# Mutating a minibinder against MoaD2

The target was molybdenum cofactor biosynthesis protein D2 (MoaD2/thiamineS) from Nesterenkonia, a member of a family of small sulfur carriers. Its site comprised a face of beta strands, neighboring loops and the C-terminal tail.

Target sequence: MSAETTVPDAGSTTTGAVTVRFYAGAAEAAGAEERQLPLSEGQGLDEFLSRLPELIAAPSLERVCSRSSFLVNGVRTKRETGALSPGDQLDVLPPFAGG

Starting binder, 94 residues: SSELPKMLNSIAEKVADKLYSRYKKNGVIPSDKEIDRVLKENVPPKYYEEFRDSLKDAIKVLIEAKIRPKFAGKLAKVVLEMLAEEIEEIIRSQ

A model of the two together, with the target as the first chain:
């Protein structure tokens, strides 16, 4: 019988964490260049991004993210179809010079 | 098919490389004024005023990608795609 690893926190509702990096105007809106943030169970990219302004208390980030491009682990990823896994890096790139 | 976005992308990469080289030597993140000065030296004058804001935004991200290199090559490629898209939009709005 293999020994069970006790790494998981039995009391947590989150399934892990993602590293989020914010660039240029997104960093200004977020108040940070980088955050380590919790994932919700079964979370897609759109759902995570919808929760992000509340998670970091940055309401202006909602508008910025609505116009931003996203990379998941360096791959340009659409908000509507993307997903996040524990340990992923999400890069938030706002539009250049406003659109 | 447009040559202007390719040229301006090349200039953005060149300017980011120059500024990153300075950062490596002195540890000082380039200021907006320093980025603008080096950009103005490298962009033909007829394109500077219309594209300088987009070019500076892209250059800042290119430098940050070099400083924090996880996925830096992939990030830089996407930044240049985004810059080309913005340049084409500016052209269309003229």
């Amino acid at each position: 019988m293999s020994a069970e690893t006790t790494v998981p926190d039995a009391g947590s509702t989150t399934t892990g964490a993602v590293t989020v990096r914010f660039y240029a105007g997104a960093a200004e809106a977020a108040g940070a260049e980088e955050r380590q943030l919790p994932l919700s169970e079964g979370q897609g990219l759109d759902e995570f991004l919808s929760r992000l302004p509340e998670l970091i208390a940055a309401p202006s980030l909602e508008r910025v993210c609505s116009r931003s491009s996203f990379l998941v682990n360096g791959v340009r990823t659409k908000r509507e179809t993307g997903a996040l896994s524990p340990g992923d890096q999400l890069d938030v790139l706002p539009p250049f010079a406003g659109g | 098919s447009s040559e202007l976005p390719k040229m301006l992308n090349s200039i953005a990469e060149k300017v980011a490389d120059k500024l990153y080289s300075r950062y490596k030597k002195n540890g000082v993140i380039p200021s907006d004024k320093e980025i603008d000065r080096v950009l103005k030296e490298n962009v033909p004058p007829k394109y500077y005023e219309e594209f300088r804001d987009s070019l500076k935004d892209a250059i800042k991200v290119l430098i940050e990608a070099k400083i924090r290199p996880k996925f830096a090559g992939k990030l830089a490629k996407v930044v240049l795609e985004m810059l080309a898209e913005e340049i084409e939009e500016i052209i269309r709005s003229q």

All structures and binding outcomes here were predicted by a model, and none was measured experimentally.

The binder's helices 3 and 4 covered target Y23, L71, L93 and F96, while binder E81 and E85 formed salt bridges with target R76. Each candidate was made from the best design so far, called the working design, and compared with it.

## R to I at position 68, F to Q at 71, L to Y at 83

Binder R68 hydrogen-bonded through its backbone to target R21, loop residue F71 lay against target N73, G74 and Q89, and L83 touched target F96. These mutations were predicted to disfavor binding strongly. No reliable pose emerged, so contacts could not explain why.

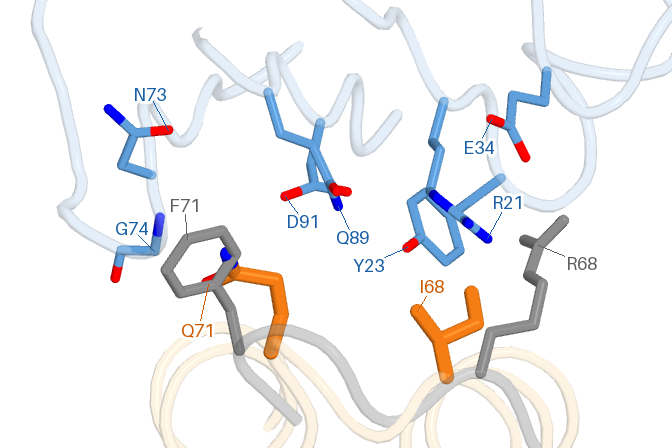
R to I at 68 and F to Q at 71 near target R21 and N73, with old side chains gray, new ones orange and target residues blue. Dashes in these pictures mark polar contacts in a single prediction; some don't hold up in repeat predictions, and the text doesn't count them.

## M to S at position 82, E to T at 86

On helix 4, M82 contacted target S69, L93 and F96, while E86 grazed the tail. Placed in the working design, the pair shifted predicted binding unfavorably. S82 retained only target F96, and binder E85 lost its salt bridge. Serine probably left hydrophobic surface uncovered.

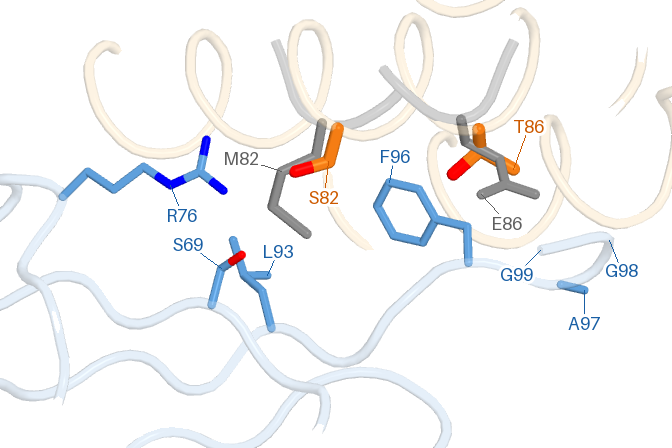
M to S at 82 and E to T at 86 near target L93 and F96.

## V to M at position 78, E to W at 85

Binder V78 rested on target L71 and R76, and E85 paired with that arginine. Introducing these mutations gave looser predicted binding. M78 additionally reached target S69 and F70, but W85 found no lasting partner, suggesting that extra packing could not repay the lost charge pair.

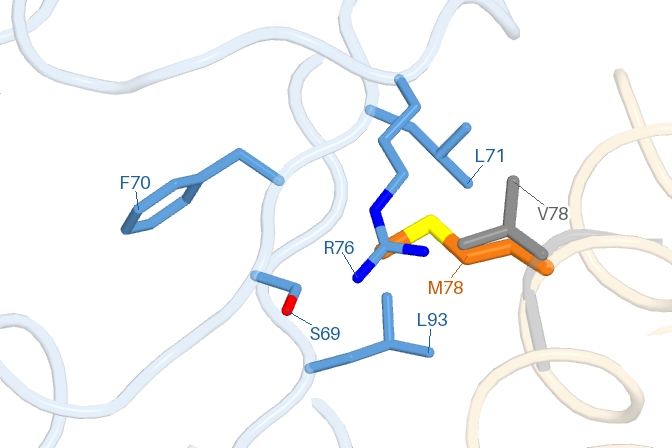
V to M at 78 near target L71 and R76.

## A to G at position 58, F to M at 71, L to F at 75

Binder A58 touched target F96, F71 covered the target's N73 loop, and L75 sat on target Y23, L71 and L93. This candidate was predicted to engage far less tightly. F75 kept those partners, but G58 scarcely reached F96 and M71 lost steady contact. Thinner packing at both ends of the site may have contributed.

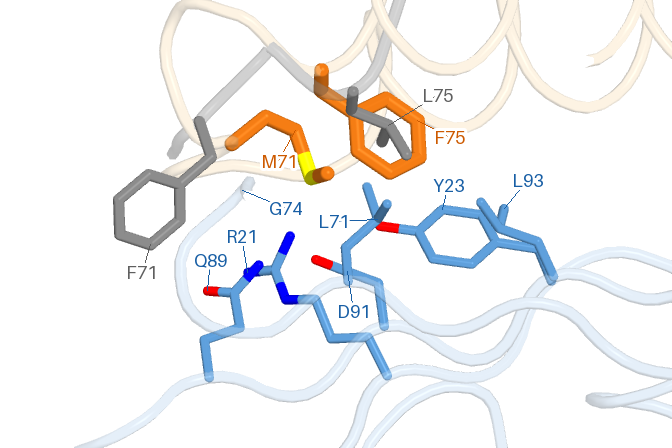
L to F at 75 and F to M at 71 near target Y23 and G74.

## D to A at position 57, V to F at 79

Both binder residues touched target F96, and D57 hydrogen-bonded to the backbone of target A97. After mutation, the complex was expected to form much less readily. F79 added target L93, but alanine could not make the side-chain hydrogen bond, and binder A58 lost F96. The hold on the tail probably weakened.

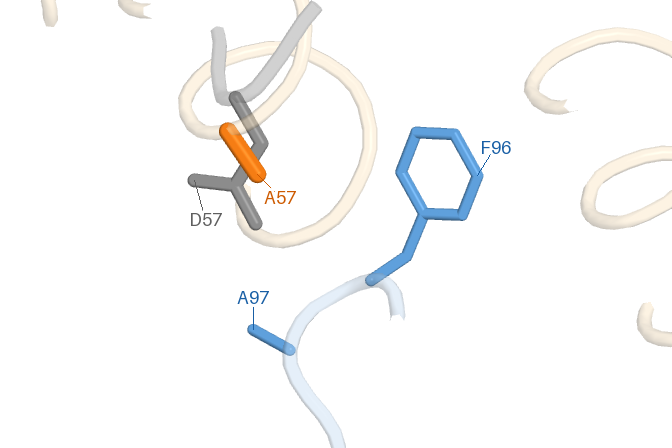
D to A at 57 near target F96 and A97.

## F to Y at position 71, K to Q at 74, V to A at 79

Binder F71 and K74 met the target around G74, while V79 touched target F96. These mutations favored predicted binding, and all were carried forward. Y71 and Q74 kept the same partners. A79 made only glancing contact, while binder V61 gained target L93 and F96, and K60 gained target A24. The smaller alanine may have let helix 3 settle closer, though its effect was not isolated.

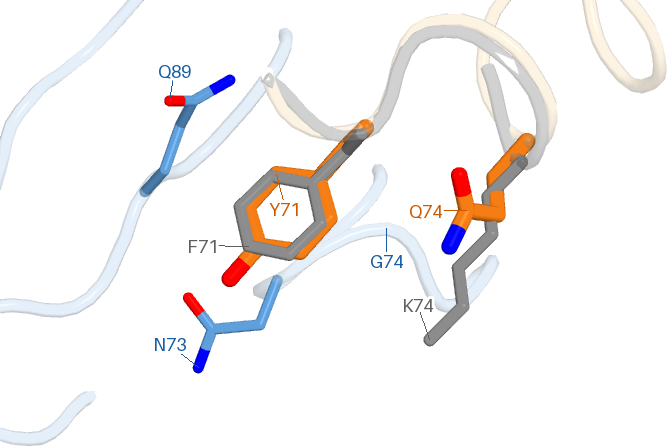
F to Y at 71 and K to Q at 74 near target N73, G74 and Q89.

## Y to S at position 71, L to F at 75

Binder Y71 covered target N73, G74 and Q89, and L75 lay on the strands. In the working design, the pair shifted predicted binding sharply for the worse. F75 retained its partners, whereas S71 had no steady ones. Serine was probably too short, although crowding by phenylalanine remained possible.

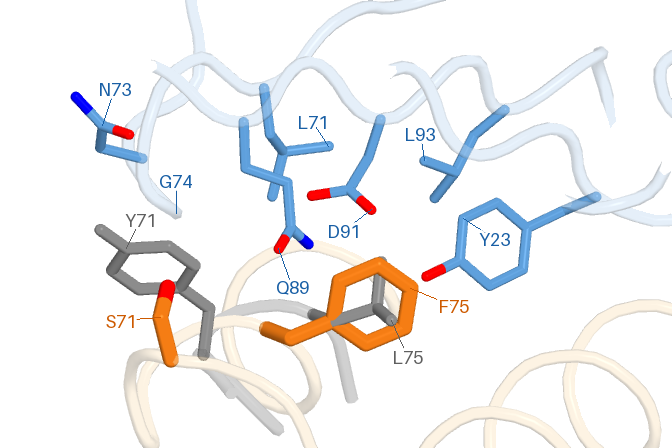
L to F at 75 and Y to S at 71 near target Y23 and N73.

## K to I at position 60, E to F at 64, A to E at 79

Binder K60 touched target A24, E64 touched target Y23, and A79 skimmed target L93 and F96. Introducing these mutations gave much looser predicted binding, with no dependable pose. Burying a charge beside hydrophobic residues was one possible cause.

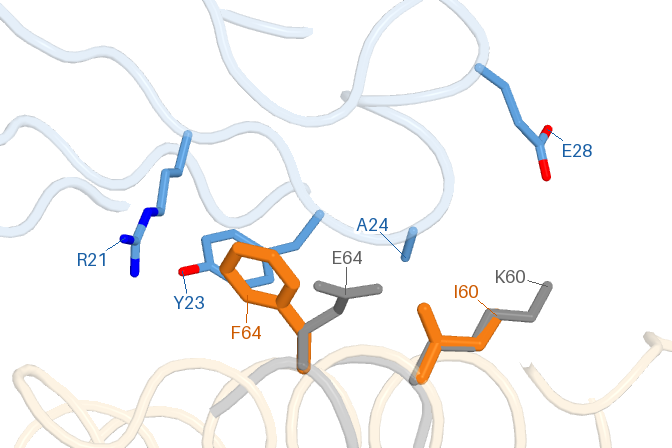
E to F at 64 and K to I at 60, overlaid on the earlier pose near target Y23 and A24.

## E to R at position 50, D to S at 57

Binder E50 had no steady partner, while D57 touched target A24 and F96 and bonded to the A97 backbone. This candidate was predicted to engage less tightly. R50 stayed unengaged, S57 bonded to the F96 backbone instead, and contacts with A24 disappeared. Serine may have bridged the tail and that loop less well.

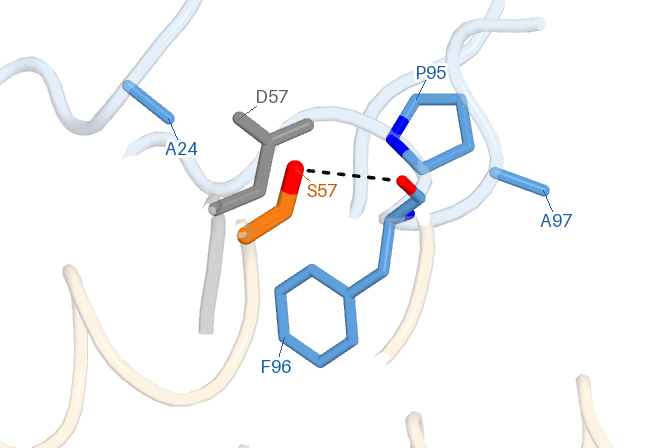
D to S at 57 near target A24, F96 and A97.

## K to H at position 60, R to H at 68, A to W at 79

Binder K60 touched target A24, R68 met target R21 and paired with E34, and A79 skimmed target L93 and F96. The mutated complex was expected to form about as readily, and the working design stayed unchanged. W79 settled against L93 and F96 as binder V61 lost both, while H68 gave up the salt bridge and H60 disengaged. Gains and losses apparently balanced.

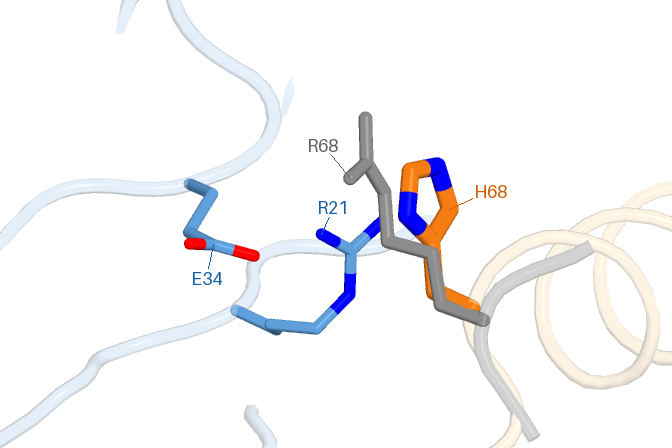
R to H at 68 near target R21 and E34.

## D to E at position 57, R to N at 68, M to E at 82

Binder D57 held the tail, R68 paired with target E34, and M82 covered target S69, L93 and F96. These mutations had a roughly neutral influence on predicted binding and were not kept. E57 bonded to the target's G25 backbone, and N68 still touched target R21. E82 hydrogen-bonded to S69 and paired with target R76, polar partners that plausibly accommodated its charge.

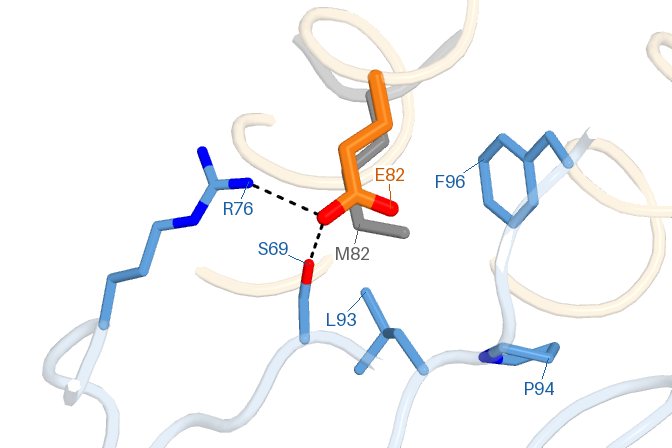
M to E at 82 near target S69, R76 and F96.

## R to E at position 68, Y to E at 71, E to A at 86

Binder R68 paired with target E34, Y71 covered target N73, G74 and Q89, and E86 touched target F96. Together, the mutations shifted predicted binding very unfavorably. A86 kept its contact, but E71 lost Q89 and E68 lost the salt bridge. The nearby target acids may have repelled the new glutamates.

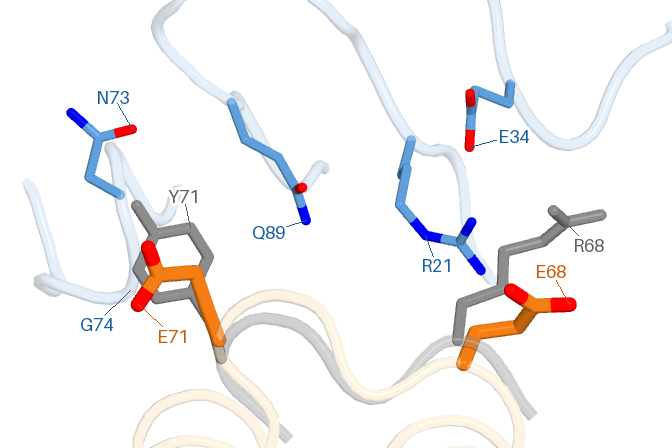
Y to E at 71 and R to E at 68 near target E34 and Q89.

## E to H at position 50, V to I at 61, E to I at 86

Binder E50 was unengaged, V61 nestled among target Y23, L93 and F96, and E86 touched F96. Introducing these mutations gave looser predicted binding. H50 remained unengaged, I61 kept its partners and I86 reached more of the tail, while binder K60 lost target A24. These contacts offered no clear explanation.

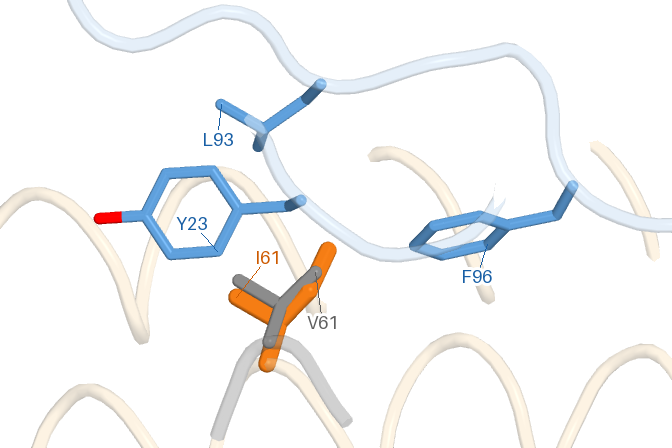
V to I at 61 near target Y23, L93 and F96.

## D to N at position 53, D to Y at 57, K to N at 70

Binder D53 and D57 contacted target A97, while loop residue K70 brushed target R21 and Q89. This candidate was predicted to engage far less tightly. N70 gained a hydrogen bond to Q89, but N53 and Y57 both lost A97. Tyrosine still touched target F96, so the missing backbone hydrogen bond was a plausible cost.

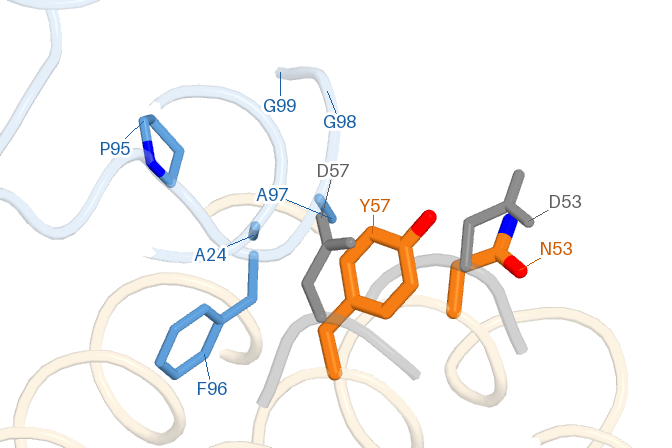
D to Y at 57 and D to N at 53 near target F96 and A97.

## P to G at position 69, Y to Q at 71

In the binder's loop, P69 had no steady partner and Y71 lay against target N73, G74 and Q89. After mutation, the complex was expected to form more readily, and both changes were carried forward. Binder Q71, E64 and R68 gained hydrogen bonds to the target backbone at G74, A24 and F22, respectively. G69 remained unengaged, but its flexibility may have helped those bonds form.

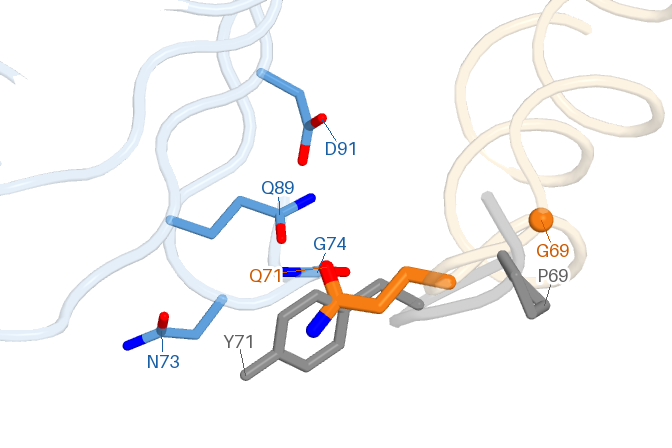
Y to Q at 71 and P to G at 69 near target N73 and G74.

## D to W at position 53, E to L at 64, A to G at 79

Binder D53 grazed target A97, E64 touched target Y23 and bonded to A24, and A79 touched target F96. These mutations strongly disfavored predicted binding, leaving no trustworthy pose to inspect. Leucine cannot make glutamate's hydrogen bond and glycine tends to destabilize helices, so either might have contributed.

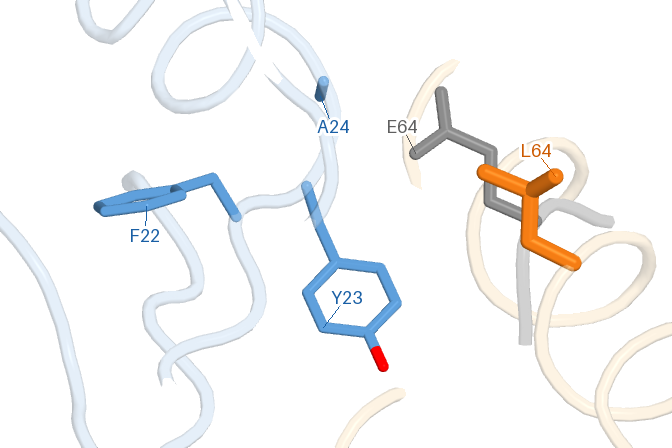
E to L at 64 near target Y23 and A24.

## V to W at position 61, M to F at 82, E to L at 86

Binder V61 and M82 both contacted target L93 and F96, while E86 brushed the tail. Placed in the working design, the mutations shifted predicted binding very unfavorably. The pose changed: W61 bonded to the target's P94 backbone, F82 and L86 met target R76, and none touched F96. The added bulk probably did not fit the earlier arrangement.

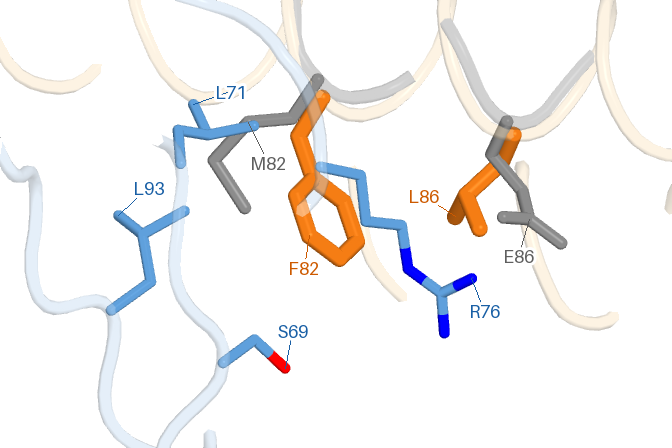
M to F at 82 and E to L at 86 near target R76 and L93, with the old binder overlaid on the new pose.

## The resulting design

The best design carried P to G at position 69, F to Q at 71, K to Q at 74 and V to A at 79. Its predicted binding was far better than the starting binder's, with a confidently modelled interface.

Final sequence: SSELPKMLNSIAEKVADKLYSRYKKNGVIPSDKEIDRVLKENVPPKYYEEFRDSLKDAIKVLIEAKIRGKQAGQLAKVALEMLAEEIEEIIRSQ

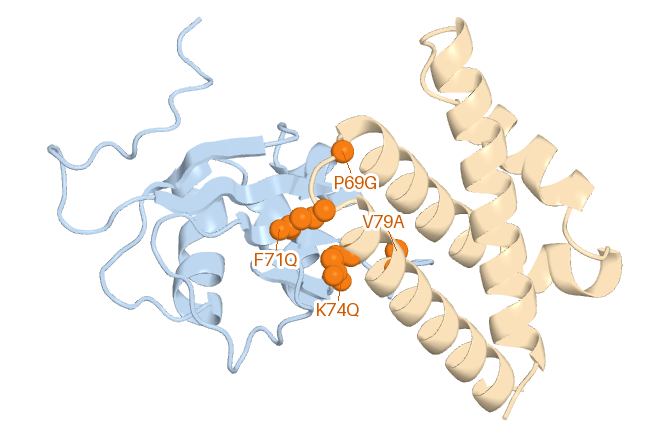
The final complex, with the target pale blue, the binder pale orange and side chains that differ from the start as orange spheres.

## What this target wants from a binder

The predictions favored a core of modest hydrophobic side chains, binder A58, V61, L75, V78, A79, M82 and L83, over target Y23, L71, L93 and F96. Tryptophan at 79 and glutamate at 82 were tolerated in particular combinations.

Around that core, they favored hydrogen bonds to the target backbone, from an acid at binder position 57, glutamate at 64 and glutamine at 71 alongside glycine at 69. An aromatic ring also served at 71. Binder E81 and E85 complemented target R76.

Because mutations always came in groups, individual blame remained uncertain. The predictions nevertheless argued against removing the acids at binder positions 57, 64 and 85, adding acids at 68, 71 or 79, shrinking 71 or 82 to serine, and placing aromatic bulk at 61, 75, 82 or 83.